# Nanobody substitutions against a heme-binding protein

The target was a heme-binding protein: MRKIITHEAAFAALEAGAKKAREICEPSSLAIVDAGGNLLAFMRVDDAALATGDIAEGKAYTALALRSPTSNWLEIVQPGGALFGLEALGGKKPFVVFGGGLPVVTDGKVIGGVGVSGGPVDADVAIATAMTEALQISLA

The starting nanobody, numbered sequentially along its chain, was: QLQLVESGGGLVQAGGSMRLSCAASGSIISKVGGWHRQAPGKQRELVAAIIFDLLLYDDSVKGRFTISRDNTKNTVYLQMNSLKVEDTAVYYCARVVLGDKYKSYWGQGTQVTVSS

Modelled complex:
């Protein structure tokens, strides 16, 4: 049986992400996409820059589409890397190939993605991790 | 270490077909990689990528080029059909080993020349 991210699980994940963003003082946009890559839930925490919204959604989409944390691409998309230029090969929209996107995985299957943009990449990843942890609890 | 051996290049007439091969030596199966090309006086560009079962192409080659992988031979291929003079370039295979950090490996390049 395939699990789906319910809107209740998505809202709990947004709350966990917002809490983490406050704890580390990094106002951020938070995005969750479903298995089809469609935006399921979104929050821009107060004071997050406007541009962070589209970036967060792009990270969530990319993590789903490439079935991998978006941080995994960082080294191989640099000049000289095996996949330099990868972002331009995205279908509907360019891939976002730096950290802050995480796939949502249950039973070995990617069922969605989360994305965070606001501060340094390490902060984005920490907030995204809090979101995926909340989703795992909600979907258990 | 992963060593890459590219083969299949050469001279072909416009409209023709050619297949490039990129065999990896060693025991590690690489499921992520791509093909780049560099025409004289131009920047190297990624034209095709394979990421597990996902196949991606630059617009300039869609419908004409096909990337594929044979895991039993640890080989990535680029099938090039309907070749044009503007496809003339050195083609480079690049492959990725997935571990704690993703690491890139490159072939030495193979010349593809498309004559009119």

All structures and binding effects described here were predicted by computation, not measured in a laboratory.

## Gly34 to His and Ser104 to Gln

In the starting nanobody, the first template, Gly34 of CDR1 grazed target Leu83. Ser104 of CDR3 lay against target Gly81 and Ala82, hydrogen-bonding to the Ala82 backbone. Predicted binding was greatly reduced by the substitutions. No reliable complex emerged, so crowding by the larger side chains was only a possible explanation.

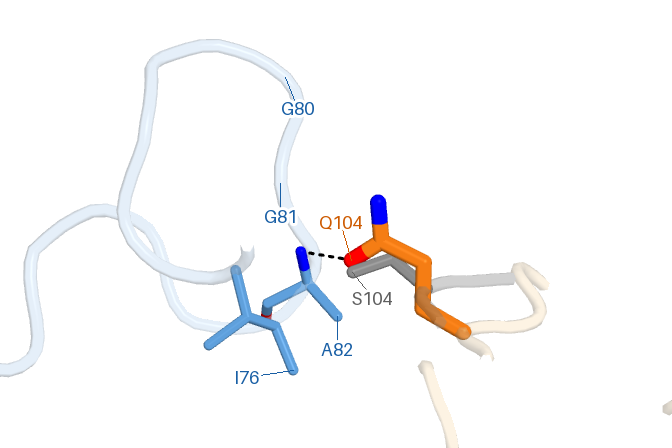
Ser104 to Gln near target Gly80, Gly81 and Ala82, with the old side chain gray, the new one orange and target residues blue. Dashes in these pictures mark polar contacts in a single prediction; some don't hold up in repeat predictions, and the text doesn't count them.

## Gly34 to Trp and Leu56 to Phe

This design replaced Gly34, beside target Leu83, and Leu56 of CDR2, which touched target Leu89 and Phe95. Computed binding went down sharply. The nanobody could not be placed with confidence, leaving it unclear which aromatic ring was responsible.

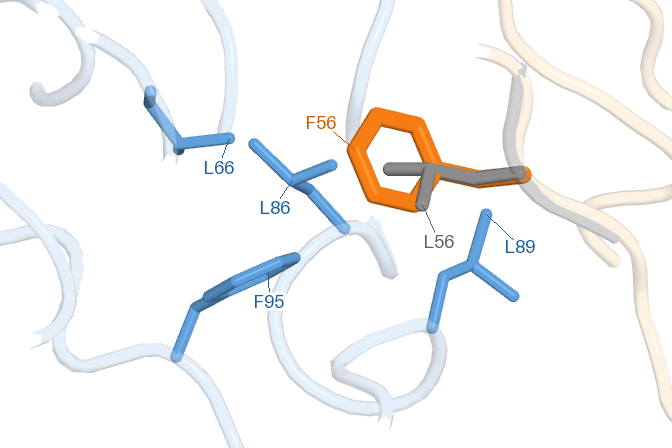
Leu56 to Phe, overlaid on the template's pose, near target Leu66, Leu86, Leu89 and Phe95.

## Asp58 to Met and Tyr102 to Ser

Asp58 of CDR2 only brushed target Leu89. Tyr102 of CDR3 hydrogen-bonded to target Ser68 and Asn72 and rested against Asn72, Trp73 and Ile76. Predicted binding improved, and this design became the template.

Met58 remained peripheral, Ser102 just reached target Glu75 and Ile76, and framework Leu46 gained contact with target Leu86. Removing a charge beside a hydrophobic patch may have helped, as may a small shift in fit. The tyrosine's hydrogen bonds appeared dispensable.

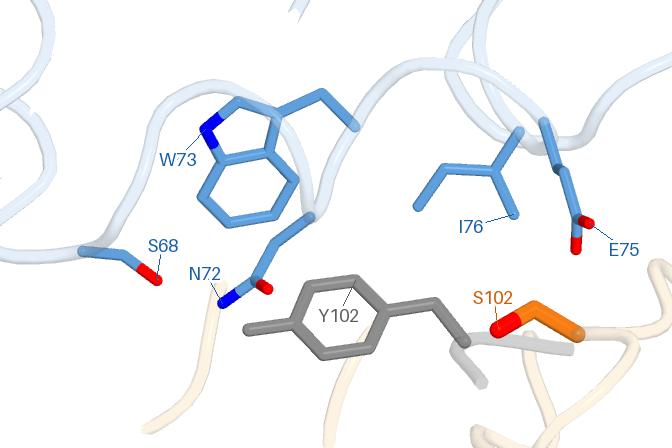
Tyr102 to Ser near target Ser68, Asn72, Trp73, Glu75 and Ile76.

## Phe52 to Asn and Val97 to Ile

Neither Phe52 of CDR2 nor Val97 of CDR3 touched the target consistently. The design was predicted to bind more tightly, and both substitutions were carried forward.

The new residues also lacked lasting contacts. Meanwhile, binder Ile51 lost target Leu86, and binder Asp53 lost its salt bridge to target Arg67. The contacts did not explain the gain.

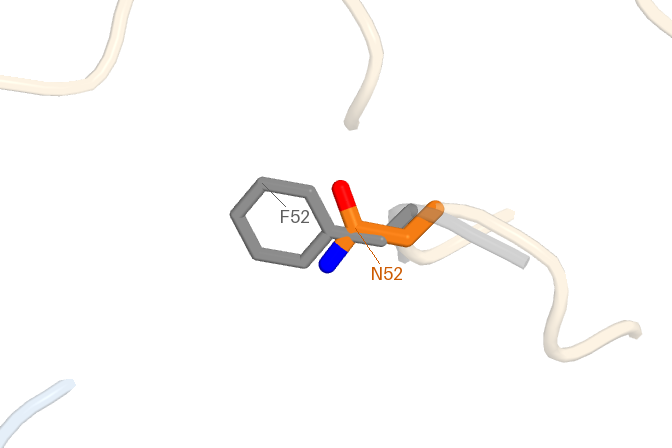
Phe52 to Asn, with no target residue close enough to draw.

## Met58 to Asp and Ser102 to Phe

Met58 and Ser102 made glancing contact with target Leu89 and Ile76, respectively. Predicted binding was essentially unchanged, so the template stayed.

Asp58 still skimmed Leu89, while Phe102 settled against Ile76. Either both substitutions mattered little or their effects cancelled.

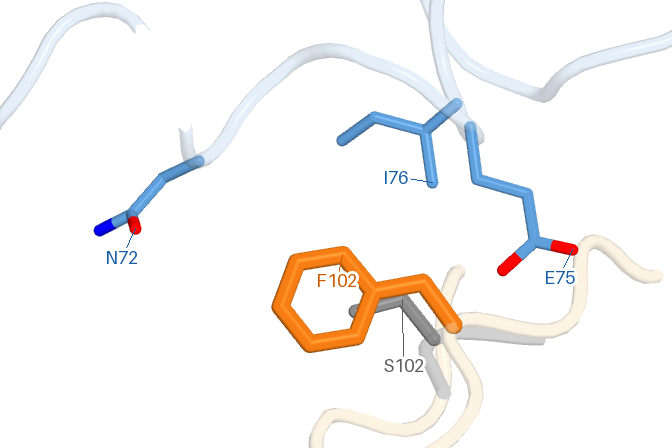
Ser102 to Phe near target Asn72, Glu75 and Ile76.

## Leu54 to Val and Ser102 to Lys

Leu54 of CDR2 leaned on target Leu66, and Ser102 brushed target Ile76. Computed binding went up, making this the new template.

Val54 touched both Leu66 and Arg67 of the target, and Lys102 lay along Asn72 and Ile76. Binder Ile51 also gained target Leu66 and Leu86. The shorter valine may have let CDR2 sit closer, while lysine's long stem and charged tip plausibly suited a partly polar surface. Neither contribution was isolated.

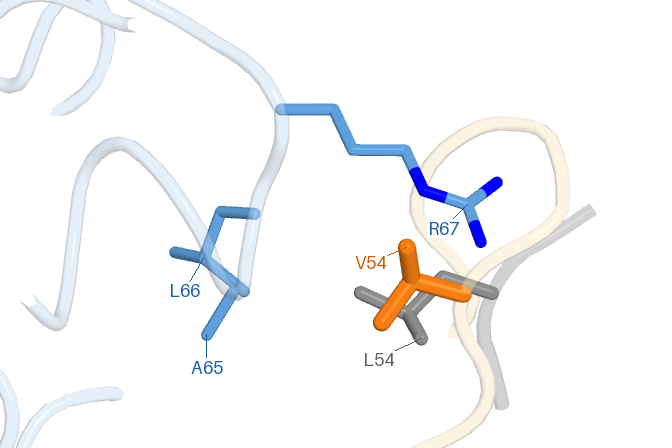
Leu54 to Val near target Ala65, Leu66 and Arg67.

## Leu56 to Phe and Lys102 to Phe

Leu56 sat against target Leu89 and Phe95, and Lys102 against target Asn72 and Ile76. This design was expected to be a much weaker binder and was set aside.

Phe56 additionally reached target Leu66, which binder Ile51 lost, and Phe102 touched target Glu75 instead of the lysine's partners. The ring at position 56 may have intruded on its neighbor's packing.

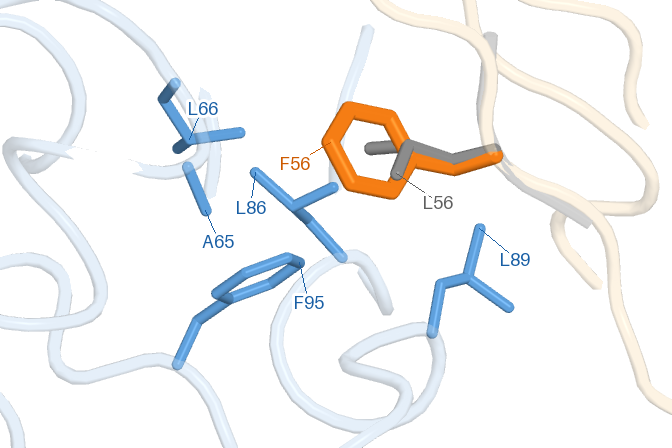
Leu56 to Phe among target Leu66, Leu86, Leu89 and Phe95.

## Ile51 to Val and Ser104 to Arg

Ile51 of CDR2 nestled among target Leu66, Trp73, Leu83 and Leu86, while Ser104 bonded to the backbone of target Ala82. With both replaced, predicted binding was reduced.

Val51 retained only Trp73. Arg104 contacted target Gly80 and Gly81, bonding to the Gly80 backbone instead, and binder Lys101 reached target Ile76. These additions apparently could not offset thinner hydrophobic packing, the lost Ala82 bond, or both.

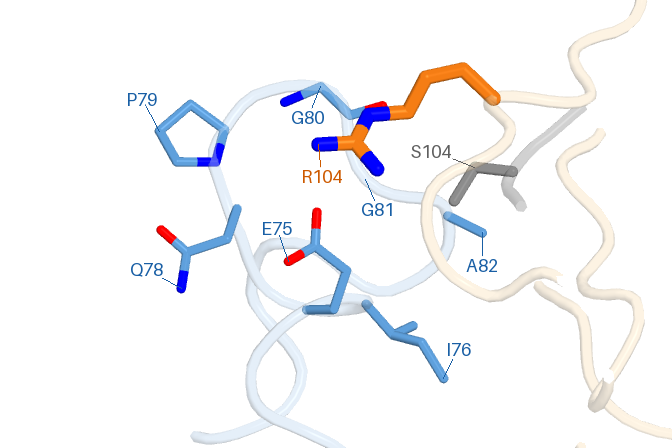
Ser104 to Arg near target Ile76, Gly80, Gly81 and Ala82.

## Gly33 to Lys and Ser104 to Thr

Gly33 of CDR1 lightly touched target Leu83, and Ser104 fitted against target Gly81 and Ala82. A large drop in computed binding followed.

Lys33 found no steady partner, and Thr104 lacked the Ala82 hydrogen bond despite keeping a hydroxyl. Framework Trp106 and Leu46 lost target Gly80 and Leu86, respectively. New hydrogen bonds from binder Asn52 to target Leu66 and Arg67 did not compensate. Threonine's extra methyl may have disturbed the fit against the target loop, although the lysine could also have contributed.

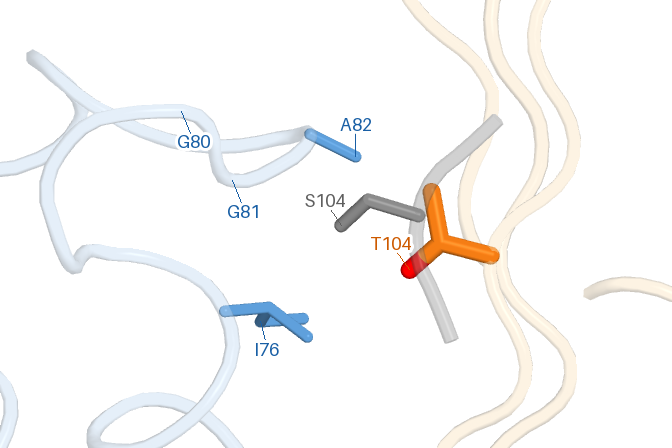
Ser104 to Thr near target Ile76, Gly80, Gly81 and Ala82.

## Gly34 to Tyr and Leu56 to Tyr

Gly34 bordered target Leu83, and Leu56 met target Leu89 and Phe95. The design was predicted to bind far more weakly and gave no trustworthy bound structure. Every design with a large residue at position 34 behaved this way, suggesting little room there, though each carried a second substitution.

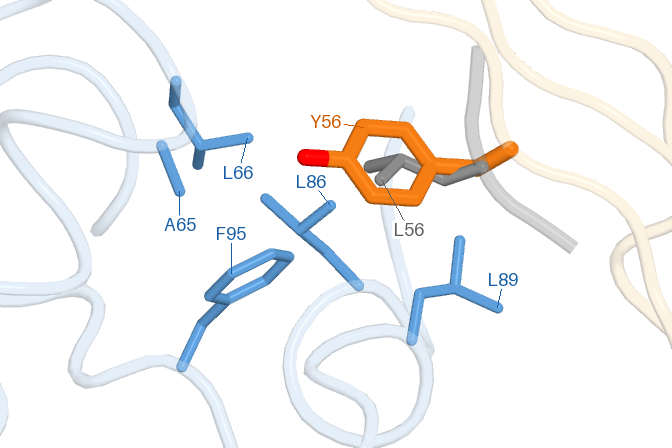
Leu56 to Tyr near target Leu66, Leu86, Leu89 and Phe95.

## Asp53 to Ser and Val54 to Ile

In CDR2, Asp53 now only grazed target Arg67, while Val54 contacted target Leu66 and Arg67. Computed binding held about level, and the template was kept.

Both new residues reproduced the old contacts. The aspartate's charge seemed unnecessary, and isoleucine, branched near the backbone like valine, probably fitted similarly.

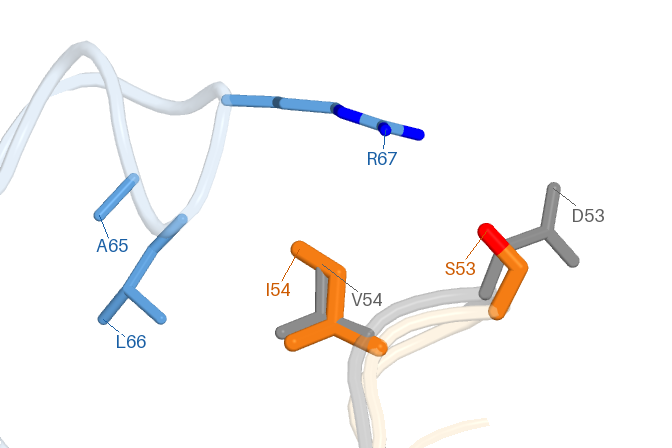
Val54 to Ile and Asp53 to Ser near target Ala65, Leu66 and Arg67.

## Leu56 to Ile and Ser104 to Phe

Leu56 adjoined target Leu89 and Phe95, and Ser104 held its hydrogen bond to target Ala82. Predicted binding was severely reduced.

Ile56 added target Leu66. Phe104 still touched target Gly81 and Ala82 but made no hydrogen bond, and binder Val32 lost target Leu83. Leaving the loop backbone without its hydroxyl partner was a plausible cost, though inseparable from the change at position 56.

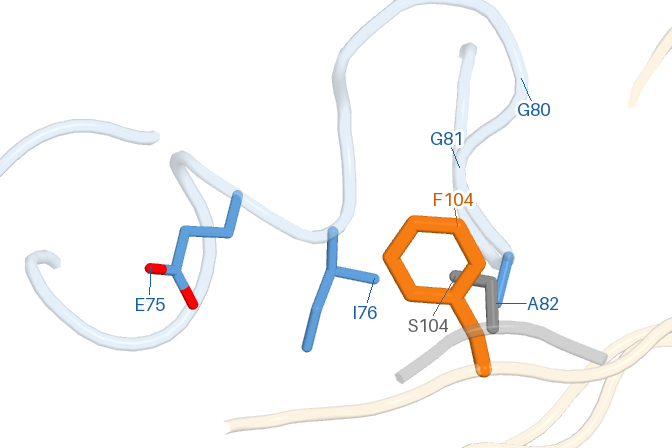
Ser104 to Phe near target Ile76, Gly80, Gly81 and Ala82.

## Val54 to Leu and Lys102 to Phe

Val54 spanned target Leu66 and Arg67, and Lys102 spanned target Asn72 and Ile76. The result was expected to be a weaker binder than the template.

Leu54 kept only Leu66, Phe102 kept only Ile76, and binder Ile51 lost target Leu66. Several contacts that had arrived with Val54 and Lys102 thus vanished, supporting the inference that they were useful.

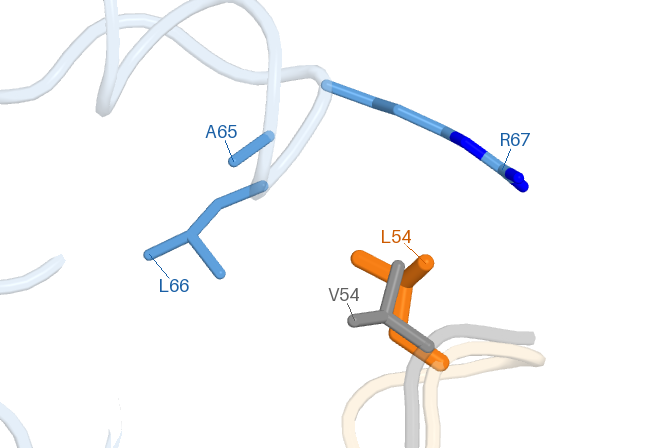
Val54 to Leu near target Ala65, Leu66 and Arg67.

## Leu56 to Val and Lys102 to Phe

Here the substitutions replaced Leu56, on target Leu89 and Phe95, and Lys102, on target Asn72 and Ile76. Computed binding went down.

Val56 kept both partners, while Phe102 lost Asn72. That loss, or looser packing by the shorter valine, could have been responsible. The decline was milder than with Phe at both positions, suggesting that position 56 tolerated valine better than a ring.

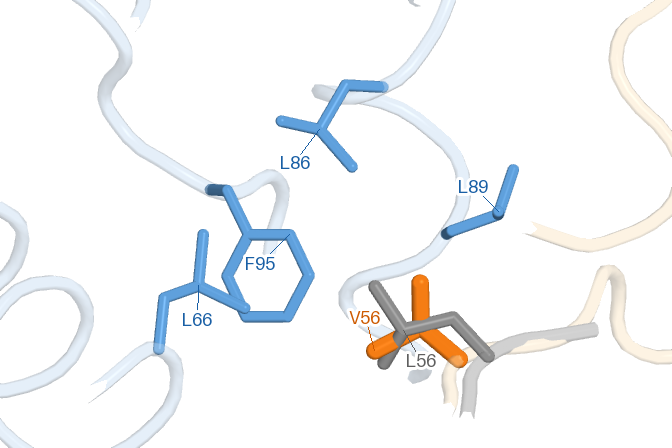
Leu56 to Val near target Leu66, Leu86, Leu89 and Phe95.

## Val54 to Trp and Leu56 to Pro

Val54 faced target Leu66 and Arg67, and Leu56 faced target Leu89 and Phe95. Much weaker binding was predicted for this pair.

Trp54 moved to target Leu86 and Phe95, Pro56 retained only Leu89, and binder Val32 gained target Trp73. The bulky indole and proline's constrained backbone probably altered how CDR2 met the surface.

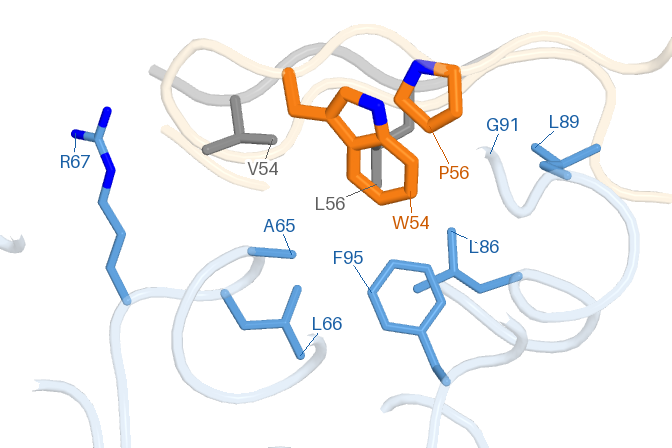
Val54 to Trp and Leu56 to Pro near target Leu66, Arg67, Leu86, Leu89 and Phe95.

## Leu56 to Met and Tyr57 to Ile

Leu56 contacted target Leu89 and Phe95, while its CDR2 neighbor Tyr57 scarcely reached Leu89. Predicted binding was reduced, and the template stood.

Met56 added target Leu66 and Leu86, and Ile57 remained marginal, so the contacts alone did not explain the decline. Ordering a flexible methionine may have been costly, or the tyrosine may have supported the nanobody's own structure.

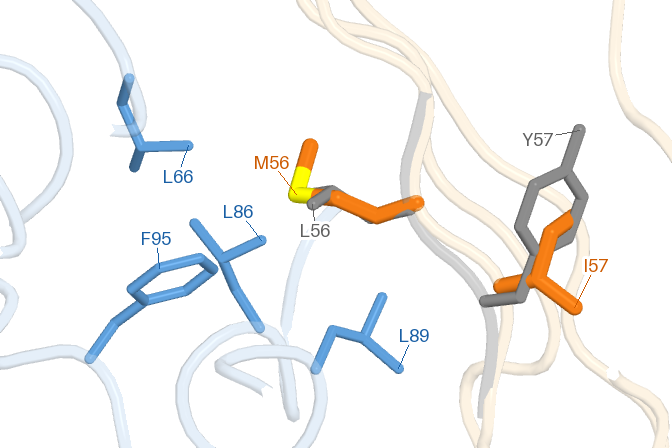
Leu56 to Met and Tyr57 to Ile near target Leu66, Leu86, Leu89 and Phe95.

## The best design and what the target favored

The best design carried Phe52 to Asn, Leu54 to Val, Asp58 to Met, Val97 to Ile and Tyr102 to Lys. It had a confidently modelled interface and was predicted to bind far more tightly than the starting nanobody.

Its sequence was: QLQLVESGGGLVQAGGSMRLSCAASGSIISKVGGWHRQAPGKQRELVAAIINDVLLYMDSVKGRFTISRDNTKNTVYLQMNSLKVEDTAVYYCARVILGDKKKSYWGQGTQVTVSS

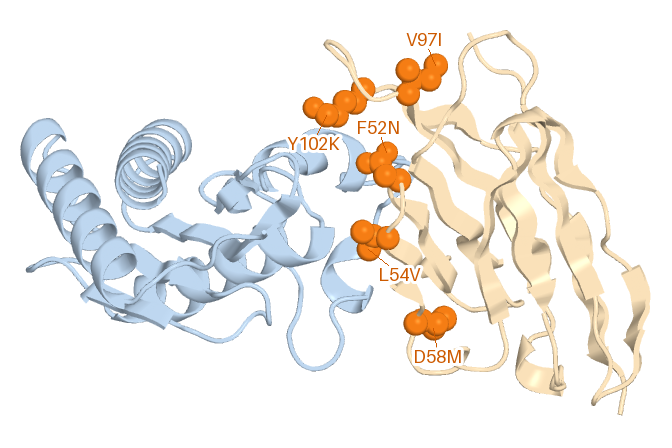
The final complex, with the target pale blue, the binder pale orange and side chains that differ from the start as orange spheres.

The predictions favored aliphatic side chains at binder Val32, Leu46, Ile51 and Leu56, together covering target Leu66, Trp73, Leu83, Leu86, Leu89 and Phe95. They also favored hydrogen bonds to the backbone of the target's glycine-rich loop, from binder His36 and a small Ser104 to Ala82, and from binder Trp106 to Gly80. Around this core, Val or Ile at binder position 54 suited target Leu66 and Arg67, and Lys at position 102 suited target Asn72 and Ile76.

Because substitutions came in pairs, the cautions remained inferences. The predictions disfavored enlarging binder Gly33, Gly34 or Ser104, shortening Ile51, exchanging Lys102 for Phe, and replacing Leu56, even with a residue that touched more of the target.